# Designing a minibinder against an Asp23/Gls24 protein

The target was an Asp23/Gls24 family envelope stress response protein from Clostridia, possibly a single domain of it.

Target sequence: MANVGISPESKGKIVYNESIVKGIVAIAVESVEGVKIKVDKKGKSTLKDSVKIVSDKNGIYVTVCVSILYGYNVPDVSYNIQHEIRQNVESMSKYKISKVDVFINDVLFDSALSDN

Starting binder: QRREEWRERLNERFSEAFEEFMRGKKLLRKHGVKPKGPPSFKLSDDPEDSDFDERALEELRRMAREAERQ

Backbone model:
């Protein structure tokens, strides 16, 4: 009730472990050509708004929301994101990735860094 | 090899939707229209778990056609 944070071990480690995995995921996504992590309305292009991590006894489930650059192949880019996330998380940490979901909700154009 | 199989299955299921998504977003941006809504595509490690929001895509298609008739 009060501090419900006193419960499963995952909750006791959530902040520390989650922060590390999110950082690794960001590195992985940045290495893939043709995608960007979407920037929020308030200009907060933070990982916590575009990356969601959940864990259970089977491993870590990663969900990432990105924008794809026009002209890139959606299945190709998505597979590359999934591959890089798995490679980076499993090589840079001891955590096992159970599933990676990529959501694509927008398209960027040549001036992908444009604020339009 | 495995990447090609995954890509092929997704393209079989969603190729028209991917093209419409890209073209629609380009057209709406050209006309200054801001579509709203959830992500259009979910791409999972398993192509069977991949999906797209048909309502959002249909709405994007409608808006793109209207913008093009200008």
């Amino acid at each position: 009730m009060a501090n419900v944070g006193i419960s499963p071990e995952s909750k006791g480690k959530i902040v520390y472990n989650e922060s590390i995995v999110k950082g690794i995921v960001a590195i992985a996504v940045e290495s893939v050509e043709g995608v960007k992590i979407k920037v929020d309305k308030k200009g907060k292009s933070t990982l916590k708004d575009s990356v969601k991590i959940v864990s259970d006894k089977n491993g870590i489930y990663v969900t990432v929301c990105v924008s794809i650059l026009y002209g890139y192949n959606v299945p190709d880019v998505s597979y590359n994101i999934q591959h890089e996330i798995r490679q980076n998380v499993e090589s840079m940490s001891k955590y096992k990735i159970s599933k990676v979901d990529v959501f694509i909700n927008d398209v960027l154009f040549d001036s992908a860094l444009s604020d339009n | 090899q495995r990447r090609e199989e995954w890509r092929e299955r997704l393209n079989e299921r969603f190729s028209e939707a991917f093209e419409e998504f890209m073209r629609g977003k380009k057209l709406l941006r050209k006309h200054g229209v801001k579509p709203k809504g959830p992500p259009s595509f979910k791409l999972s490690d398993d192509p069977e778990d991949s999906d797209f929001d048909e309502r959002a895509l249909e709405e994007l298609r409608r808006m793109a056609r209207e913008a093009e008739r200008q």

All structures and effects on binding described here came from computational prediction, and none was measured.

## The first helix and the paired strand

The first variant combined K25→F, F41→R and K42→Y. On the binder's first helix, K25 had formed a salt bridge with target D106 and touched V107. On its strand, F41 had shared a backbone hydrogen bond with target I104, while K42 lay against F103 and paired with D101, close to the like-charged K99. The variant behaved as a severely compromised binder in the prediction, and the starting sequence remained the working design. No reliable complex emerged. Removing both lysine charges may have contributed, but the changes could not be separated.

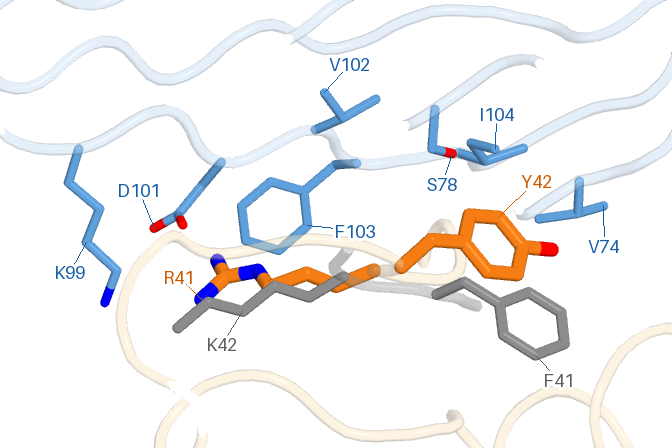
K42→Y and F41→R, overlaid on the earlier pose near target D101, F103 and I104, with old side chains gray, new ones orange and target residues blue. In every panel, a dashed line is a polar contact in that particular model; a bond that most other predictions lack is treated as absent in the text.

L10→I and F18→I altered the binder's hydrophobic contacts: L10 had rested on target P75, and F18 on V74 and P75. In short, binding was likely much worse. The model could not place the binder with confidence. Isoleucine branches close to the backbone, and introducing it at both sites may have disturbed the helix's fit.

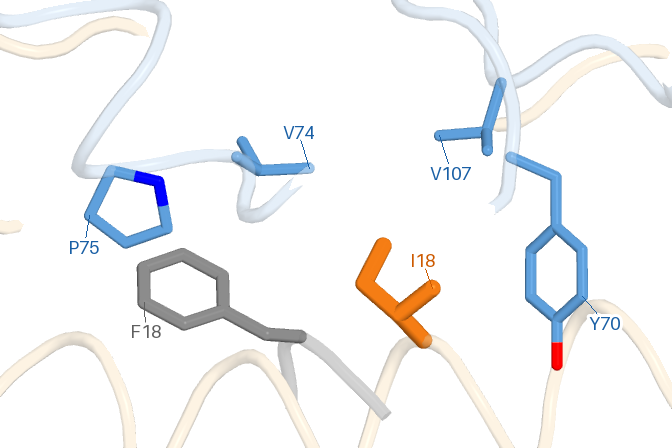
F18→I beside target V74 and P75.

K25→M and K26→E replaced the lysine paired with target D106 and its neighbour, which had leaned on target Y70 and F109. Following these changes, the complex showed about the same predicted binding, and they were not kept. M25 lay against target D106 and V107, while E26 retained the aromatic contacts and hydrogen-bonded to target Y70. Binder P39 and S40 lost their contacts with the target strand. The salt bridge to D106 appeared dispensable, at least in this combination.

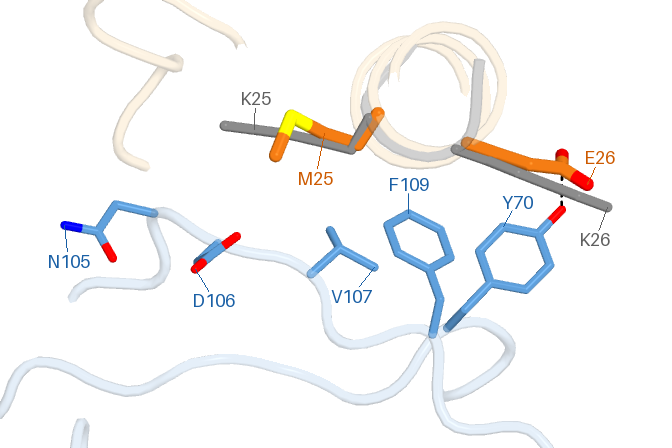
K25→M and K26→E with target Y70, D106, V107 and F109.

The next variant carried F21→I, K42→Y and D49→Q. Binder F21 had covered target I104 through V107, K42 had paired with target D101, and D49 with target K99. With these installed, the binder was predicted to be far inferior. It had no dependable pose, possibly because the adjacent target charges K99 and D101 lost their partners together.

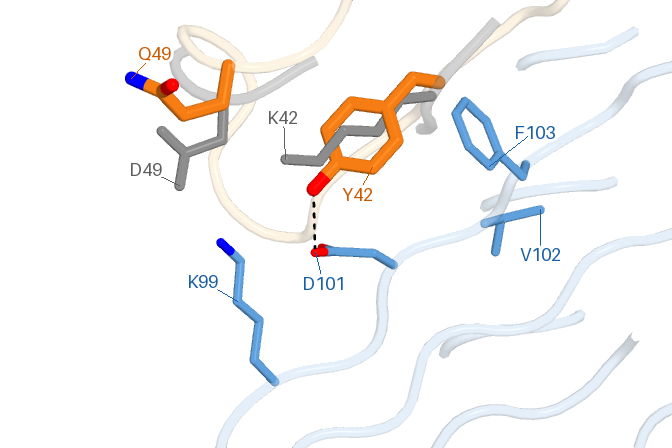
K42→Y and D49→Q near target K99, D101 and F103.

## The acidic loop and the helix contacts

F18→Y, K26→I and D45→E came together. F18 had touched target V74 and P75, and K26 target Y70 and F109. D45, in the loop after the binder's strand, had formed a salt bridge with target R86 and hydrogen bonds to the backbone of V100. The prediction was that making these changes would badly weaken binding. Y18 and I26 kept their partners, with I26 also reaching target V107. E45 retained the salt bridge and touched target Q82, but lost its backbone-to-backbone bond with V100, as binder S40 did with target I104. The longer acid may have loosened the end of the strand pairing.

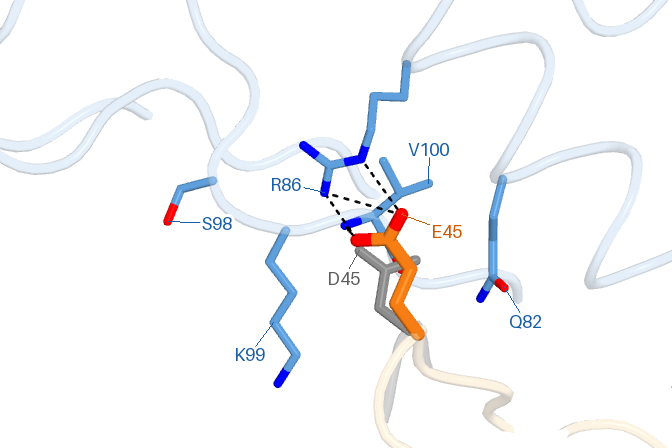
D45→E among target Q82, R86 and V100.

R29→L and D45→P removed an arginine resting on target F109 and the aspartate that held target R86 and V100. The model suggested that affinity fell far below that of the working design, and it gave no trustworthy arrangement. Proline has neither a negative charge nor a backbone NH, so it plausibly suited position 45 poorly, though R29→L could also have mattered.

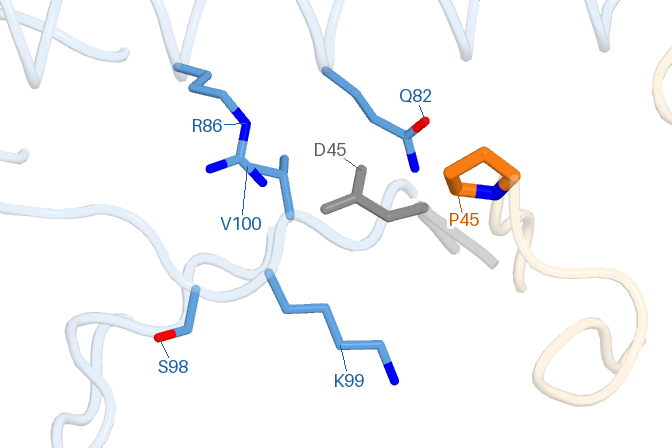
D45→P near target R86 and V100.

R7→V was paired with F18→I. R7 had contacted target P75 and D76, and F18 target V74 and P75. This variant behaved computationally as a rough equivalent of the working design, which stayed in place. V7 touched only P75, while I18 kept the phenylalanine's partners. Binder N11 gained a hydrogen bond to target N73, and binder S40 lost its bond to target I104. Position 18 apparently did not require an aromatic ring, so F18→I alone seemed unlikely to explain the earlier loss alongside L10→I.

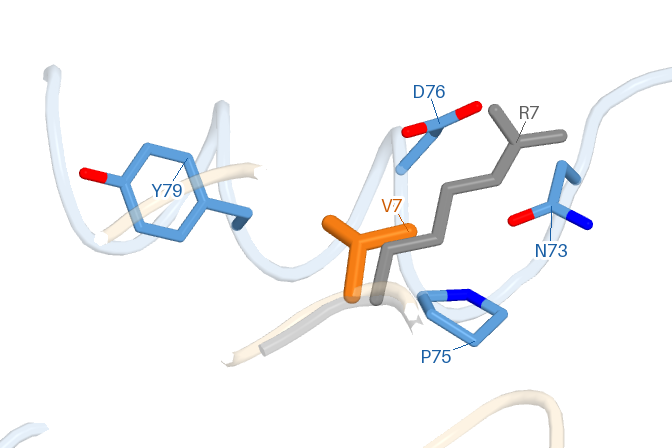
R7→V near target N73, P75 and D76.

F41→Y and K42→G changed the strand residues that had bonded to the backbone of target I104 and engaged target D101 and F103, respectively. The short version was that binding would likely be far poorer. No credible pose was found. Glycine removes the lysine's charge and packing surface and makes a strand more flexible, any of which might have weakened the pairing.

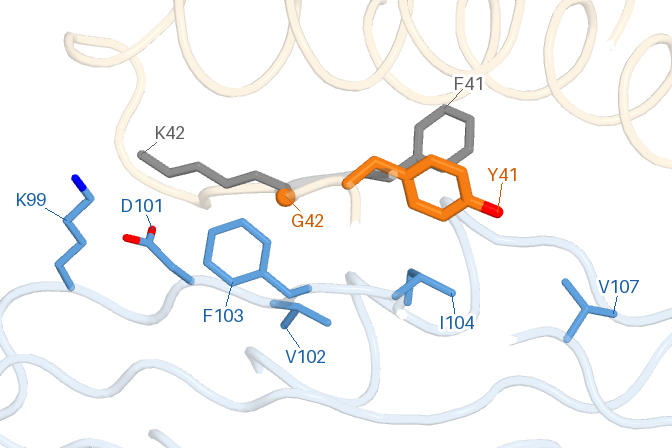
F41→Y and K42→G along target D101, F103 and I104.

D45→N and D49→Q turned the binder's partners for target R86 and K99 into neutral amides. Following these changes, predicted binding was heavily impaired, and the binder's placement became uncertain. Amides can hydrogen-bond but cannot form salt bridges, which suggested that the loop needed negative charge at one or both positions.

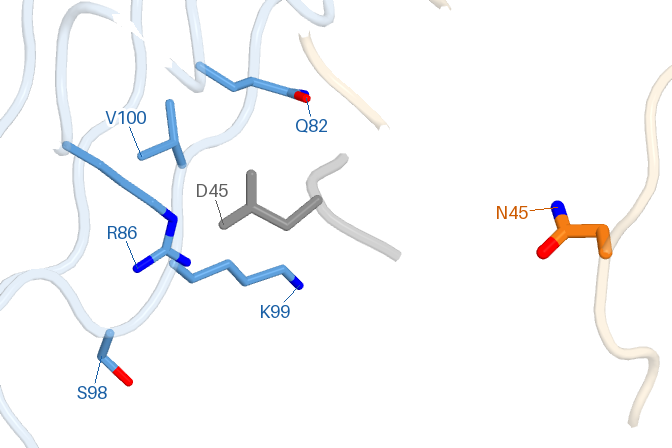
D45→N, overlaid on the earlier pose near target R86, K99 and V100.

R7→L, K25→D and D45→Q replaced residues that had contacted target P75 and D76, D106 and V107, and R86 and V100, respectively. With all three installed, the binder was expected to be greatly inferior. The model settled on no convincing complex. An aspartate at position 25 could have repelled target D106, while glutamine at 45 offered no countercharge to target R86.

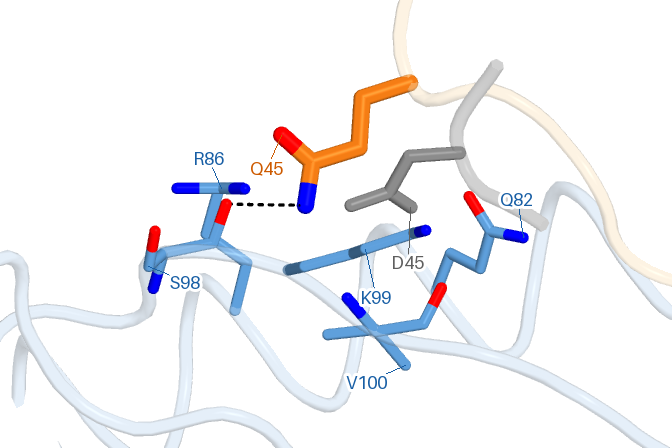
D45→Q near target Q82, R86 and V100.

## Bulky side chains on the strand and helix

R7→Y, F18→N and F41→Y affected the binder's contacts with target P75 and D76, with V74 and P75, and with the I104 backbone, respectively. If these changes were made, the model indicated, binding would probably suffer greatly. It offered no reliable structure. Asparagine may have been too small and polar for the hydrophobic patch that both phenylalanine and isoleucine had covered.

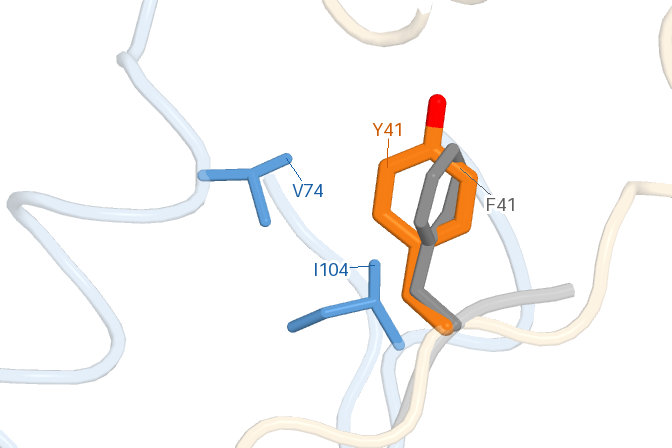
F41→Y near target V74 and I104.

F41→L, L43→Y and S44→N rewrote much of the binder's strand. F41 had bonded to the target I104 backbone. L43 had nestled among target V74, S78 and I104, with backbone hydrogen bonds to V102 and Q82, and S44 had hydrogen-bonded to target Q82 and D101. The model suggested a steep drop in affinity and left the pose unresolved. Tyrosine may have been too large for the leucine's niche, though its effect was not isolated.

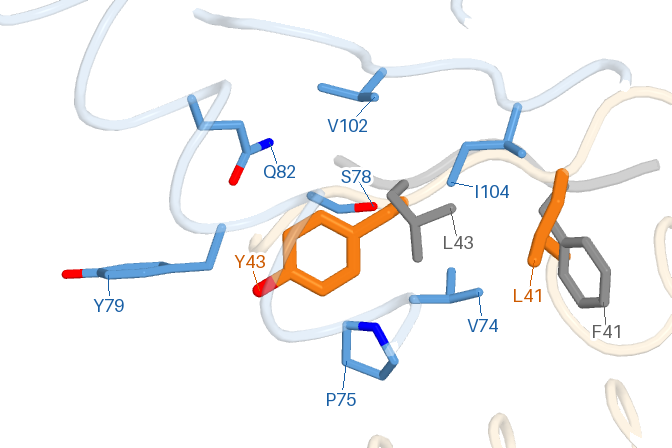
L43→Y and F41→L near target V74, S78, V102 and I104.

L10→M and R29→W changed helix residues that had rested on target P75 and F109, respectively. The variant behaved as a much weaker binder in the model. M10 still touched P75, and W29 reached target A112 as well as F109. Elsewhere, binder R7 lost target D76, and binder F21 lost target I104 and D106. The helix may have shifted, but these modest differences did not explain so large a decline.

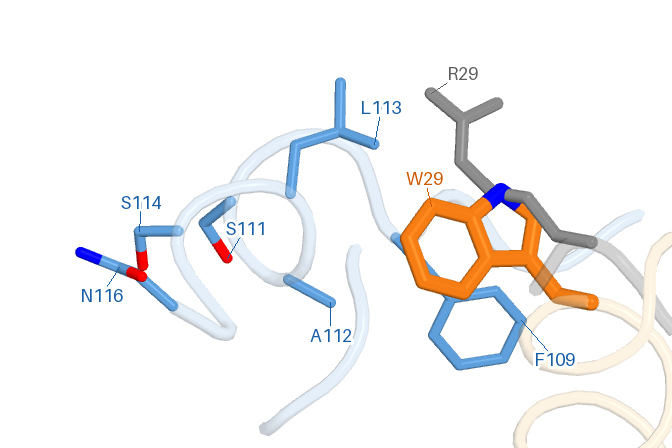
R29→W beside target F109 and A112.

L10→Y and F41→Y placed tyrosines where the binder had touched target P75 and bonded to the target I104 backbone. In brief, much worse binding was likely. Again no pose could be trusted. Every variant containing Y41 had fared badly, hinting that the added hydroxyl was unwelcome, but other changes always accompanied it. Here, crowding at position 10 was also plausible.

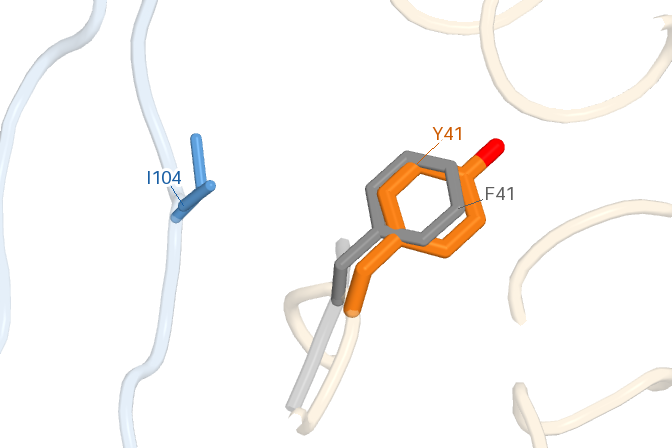
F41→Y beside target I104.

## The helix face and the charged contacts

L10→I, K25→M and D49→E were tried together. L10 had touched target P75, K25 had paired with target D106 beside V107, and D49 had paired with target K99. Following these changes, the complex showed improved predicted binding, and all three entered the working design. I10 kept P75, M25 lay on V107 without the salt bridge, and E49 still paired with K99. As in the earlier M25 variant, binder P39 and S40 lost their contacts with the target strand. Methionine may have suited the nonpolar valine, and glutamate may have reached the lysine more easily, but no single change could be credited.

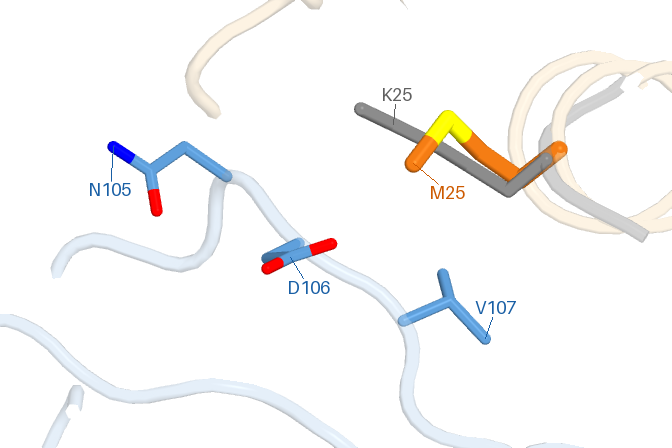
K25→M near target D106 and V107.

R7→L and F21→N came next. In the updated working design, R7 had formed a salt bridge with target D76, and F21 had lain across target N105, D106 and V107. With both installed, the binder was predicted to be superior, and it became the working design. L7 settled on target P75, N21 only grazed target V107, and binder S40 gained a hydrogen bond to target N105. Leucine favors helices and may have complemented the proline ring, while losing the phenylalanine perhaps let the strand adjust. L7's acceptance here suggested that the earlier loss involving it owed more to K25→D or D45→Q.

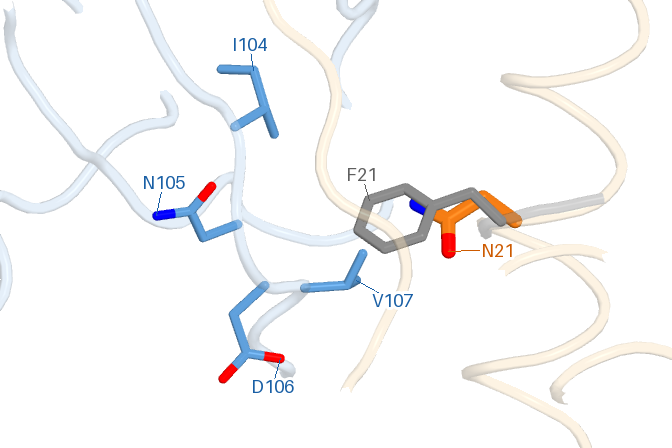
F21→N near target N105, D106 and V107.

R3→Q and S44→E altered opposite ends of the binder's contact residues along the chain. R3 now paired with target D76 and lay against Y79, while S44 hydrogen-bonded to target Q82 and D101. Were these changes made, binding would probably be severely compromised, according to the model. No believable complex formed. Glutamine could not supply the salt bridge, and glutamate at 44 may have repelled target D101.

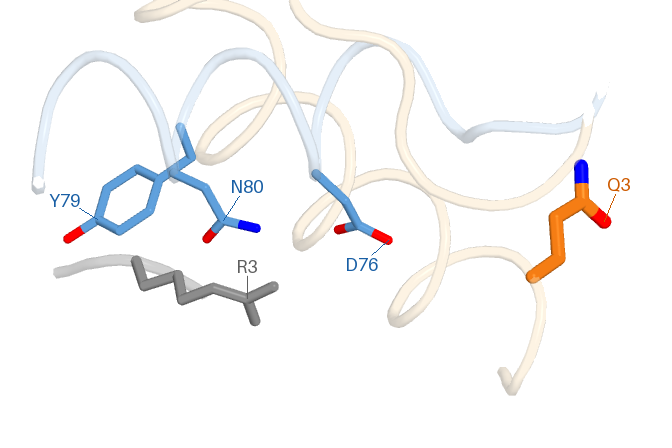
R3→Q, overlaid on the earlier pose near target D76 and Y79.

M25→K and E49→D restored the starting residues where methionine had touched target V107 and glutamate had paired with target K99. The model suggested that this left affinity much lower than before. K25 regained its salt bridge with target D106 and touched F109 instead of V107. D49 still paired with K99 but sat near the like-charged target D101, and binder S40 lost its bond to target N105. At least one of M25 and E49 therefore seemed important in this background, perhaps through better packing or less repulsion.

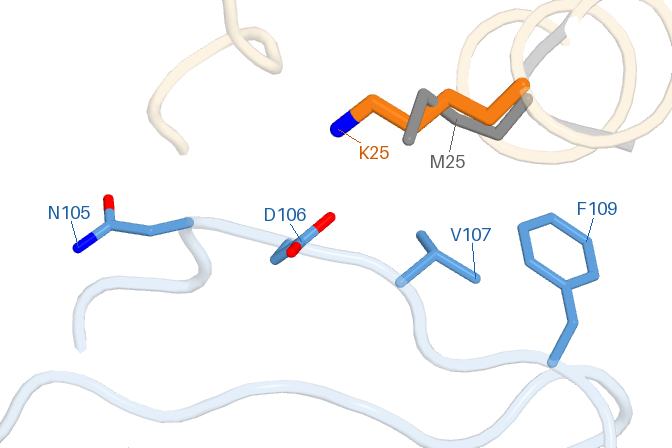
M25→K with target D106, V107 and F109.

F18→Y and P39→K changed the phenylalanine on target V74 and P75 and a loop proline that only brushed target I104 and N105. This variant behaved as a far weaker binder in the prediction and was set aside. Y18 kept V74 but lost P75, and K39 remained marginal. Binder M22 lost target I68, K26 lost target F109, and S40 traded its bond to target N105 for contact with F103. Both Y18 variants had fared poorly, so the hydroxyl may have been a bad fit, although losing the rigid proline could also have mattered.

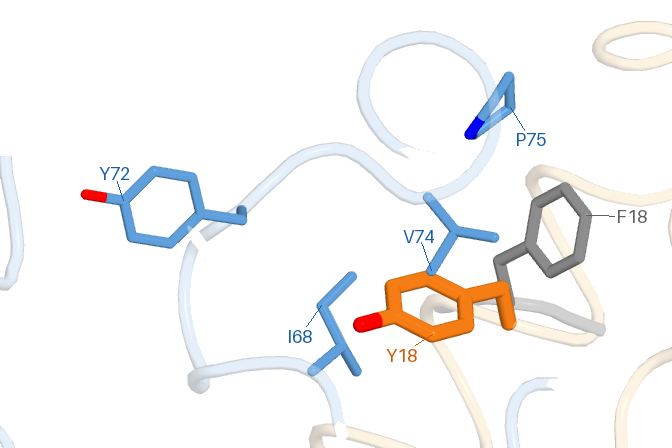
F18→Y near target I68, V74 and P75.

## The whole interface

The best design carried R7→L, L10→I, F21→N, K25→M and D49→E. Its predicted binding was far better than that of the start, and its interface was modelled with confidence.

Final binder: QRREEWLERINERFSEAFEENMRGMKLLRKHGVKPKGPPSFKLSDDPEESDFDERALEELRRMAREAERQ

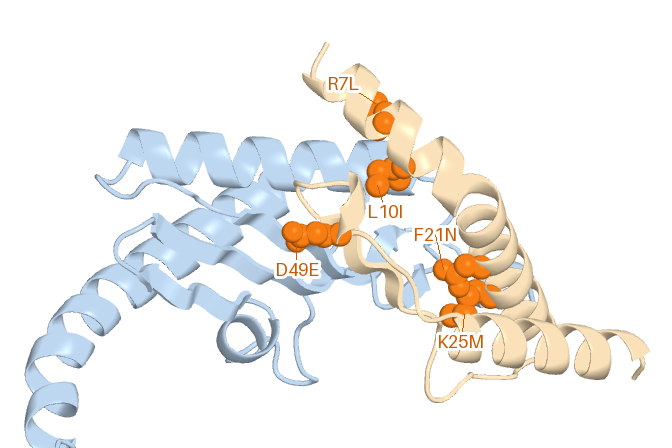
The final complex, with the target pale blue, the binder pale orange and side chains that differ from the start shown as orange spheres.

The predictions favored a largely nonpolar helix face. Binder W6, L7, I10 and F18 gathered around target P75, with W6 also on Y79 and F18 on V74. Binder M22 and M25 covered target V107, and K26 lay along target Y70 and F109. At the edges, binder R3 and R29 paired with target D76 and D115. Position 18 accepted phenylalanine or isoleucine, whereas position 21 could be small and polar, and position 25 needed no salt bridge.

They also favored an intact strand, with the backbones of binder F41, L43 and D45 bonded to target I104, V102 and V100. Along it, the preferred side chains were phenylalanine at 41, leucine at 43, and lysine at 42 and serine at 44 facing target D101. The following loop did best with aspartate at 45 for target R86 and glutamate at 49 for target K99.

The predictions argued against neutralizing that loop, replacing the strand's side chains, putting polar groups at position 18, or placing acids directly against target D101 or D106. Because every variant combined changes, these preferences remained inferences about individual positions.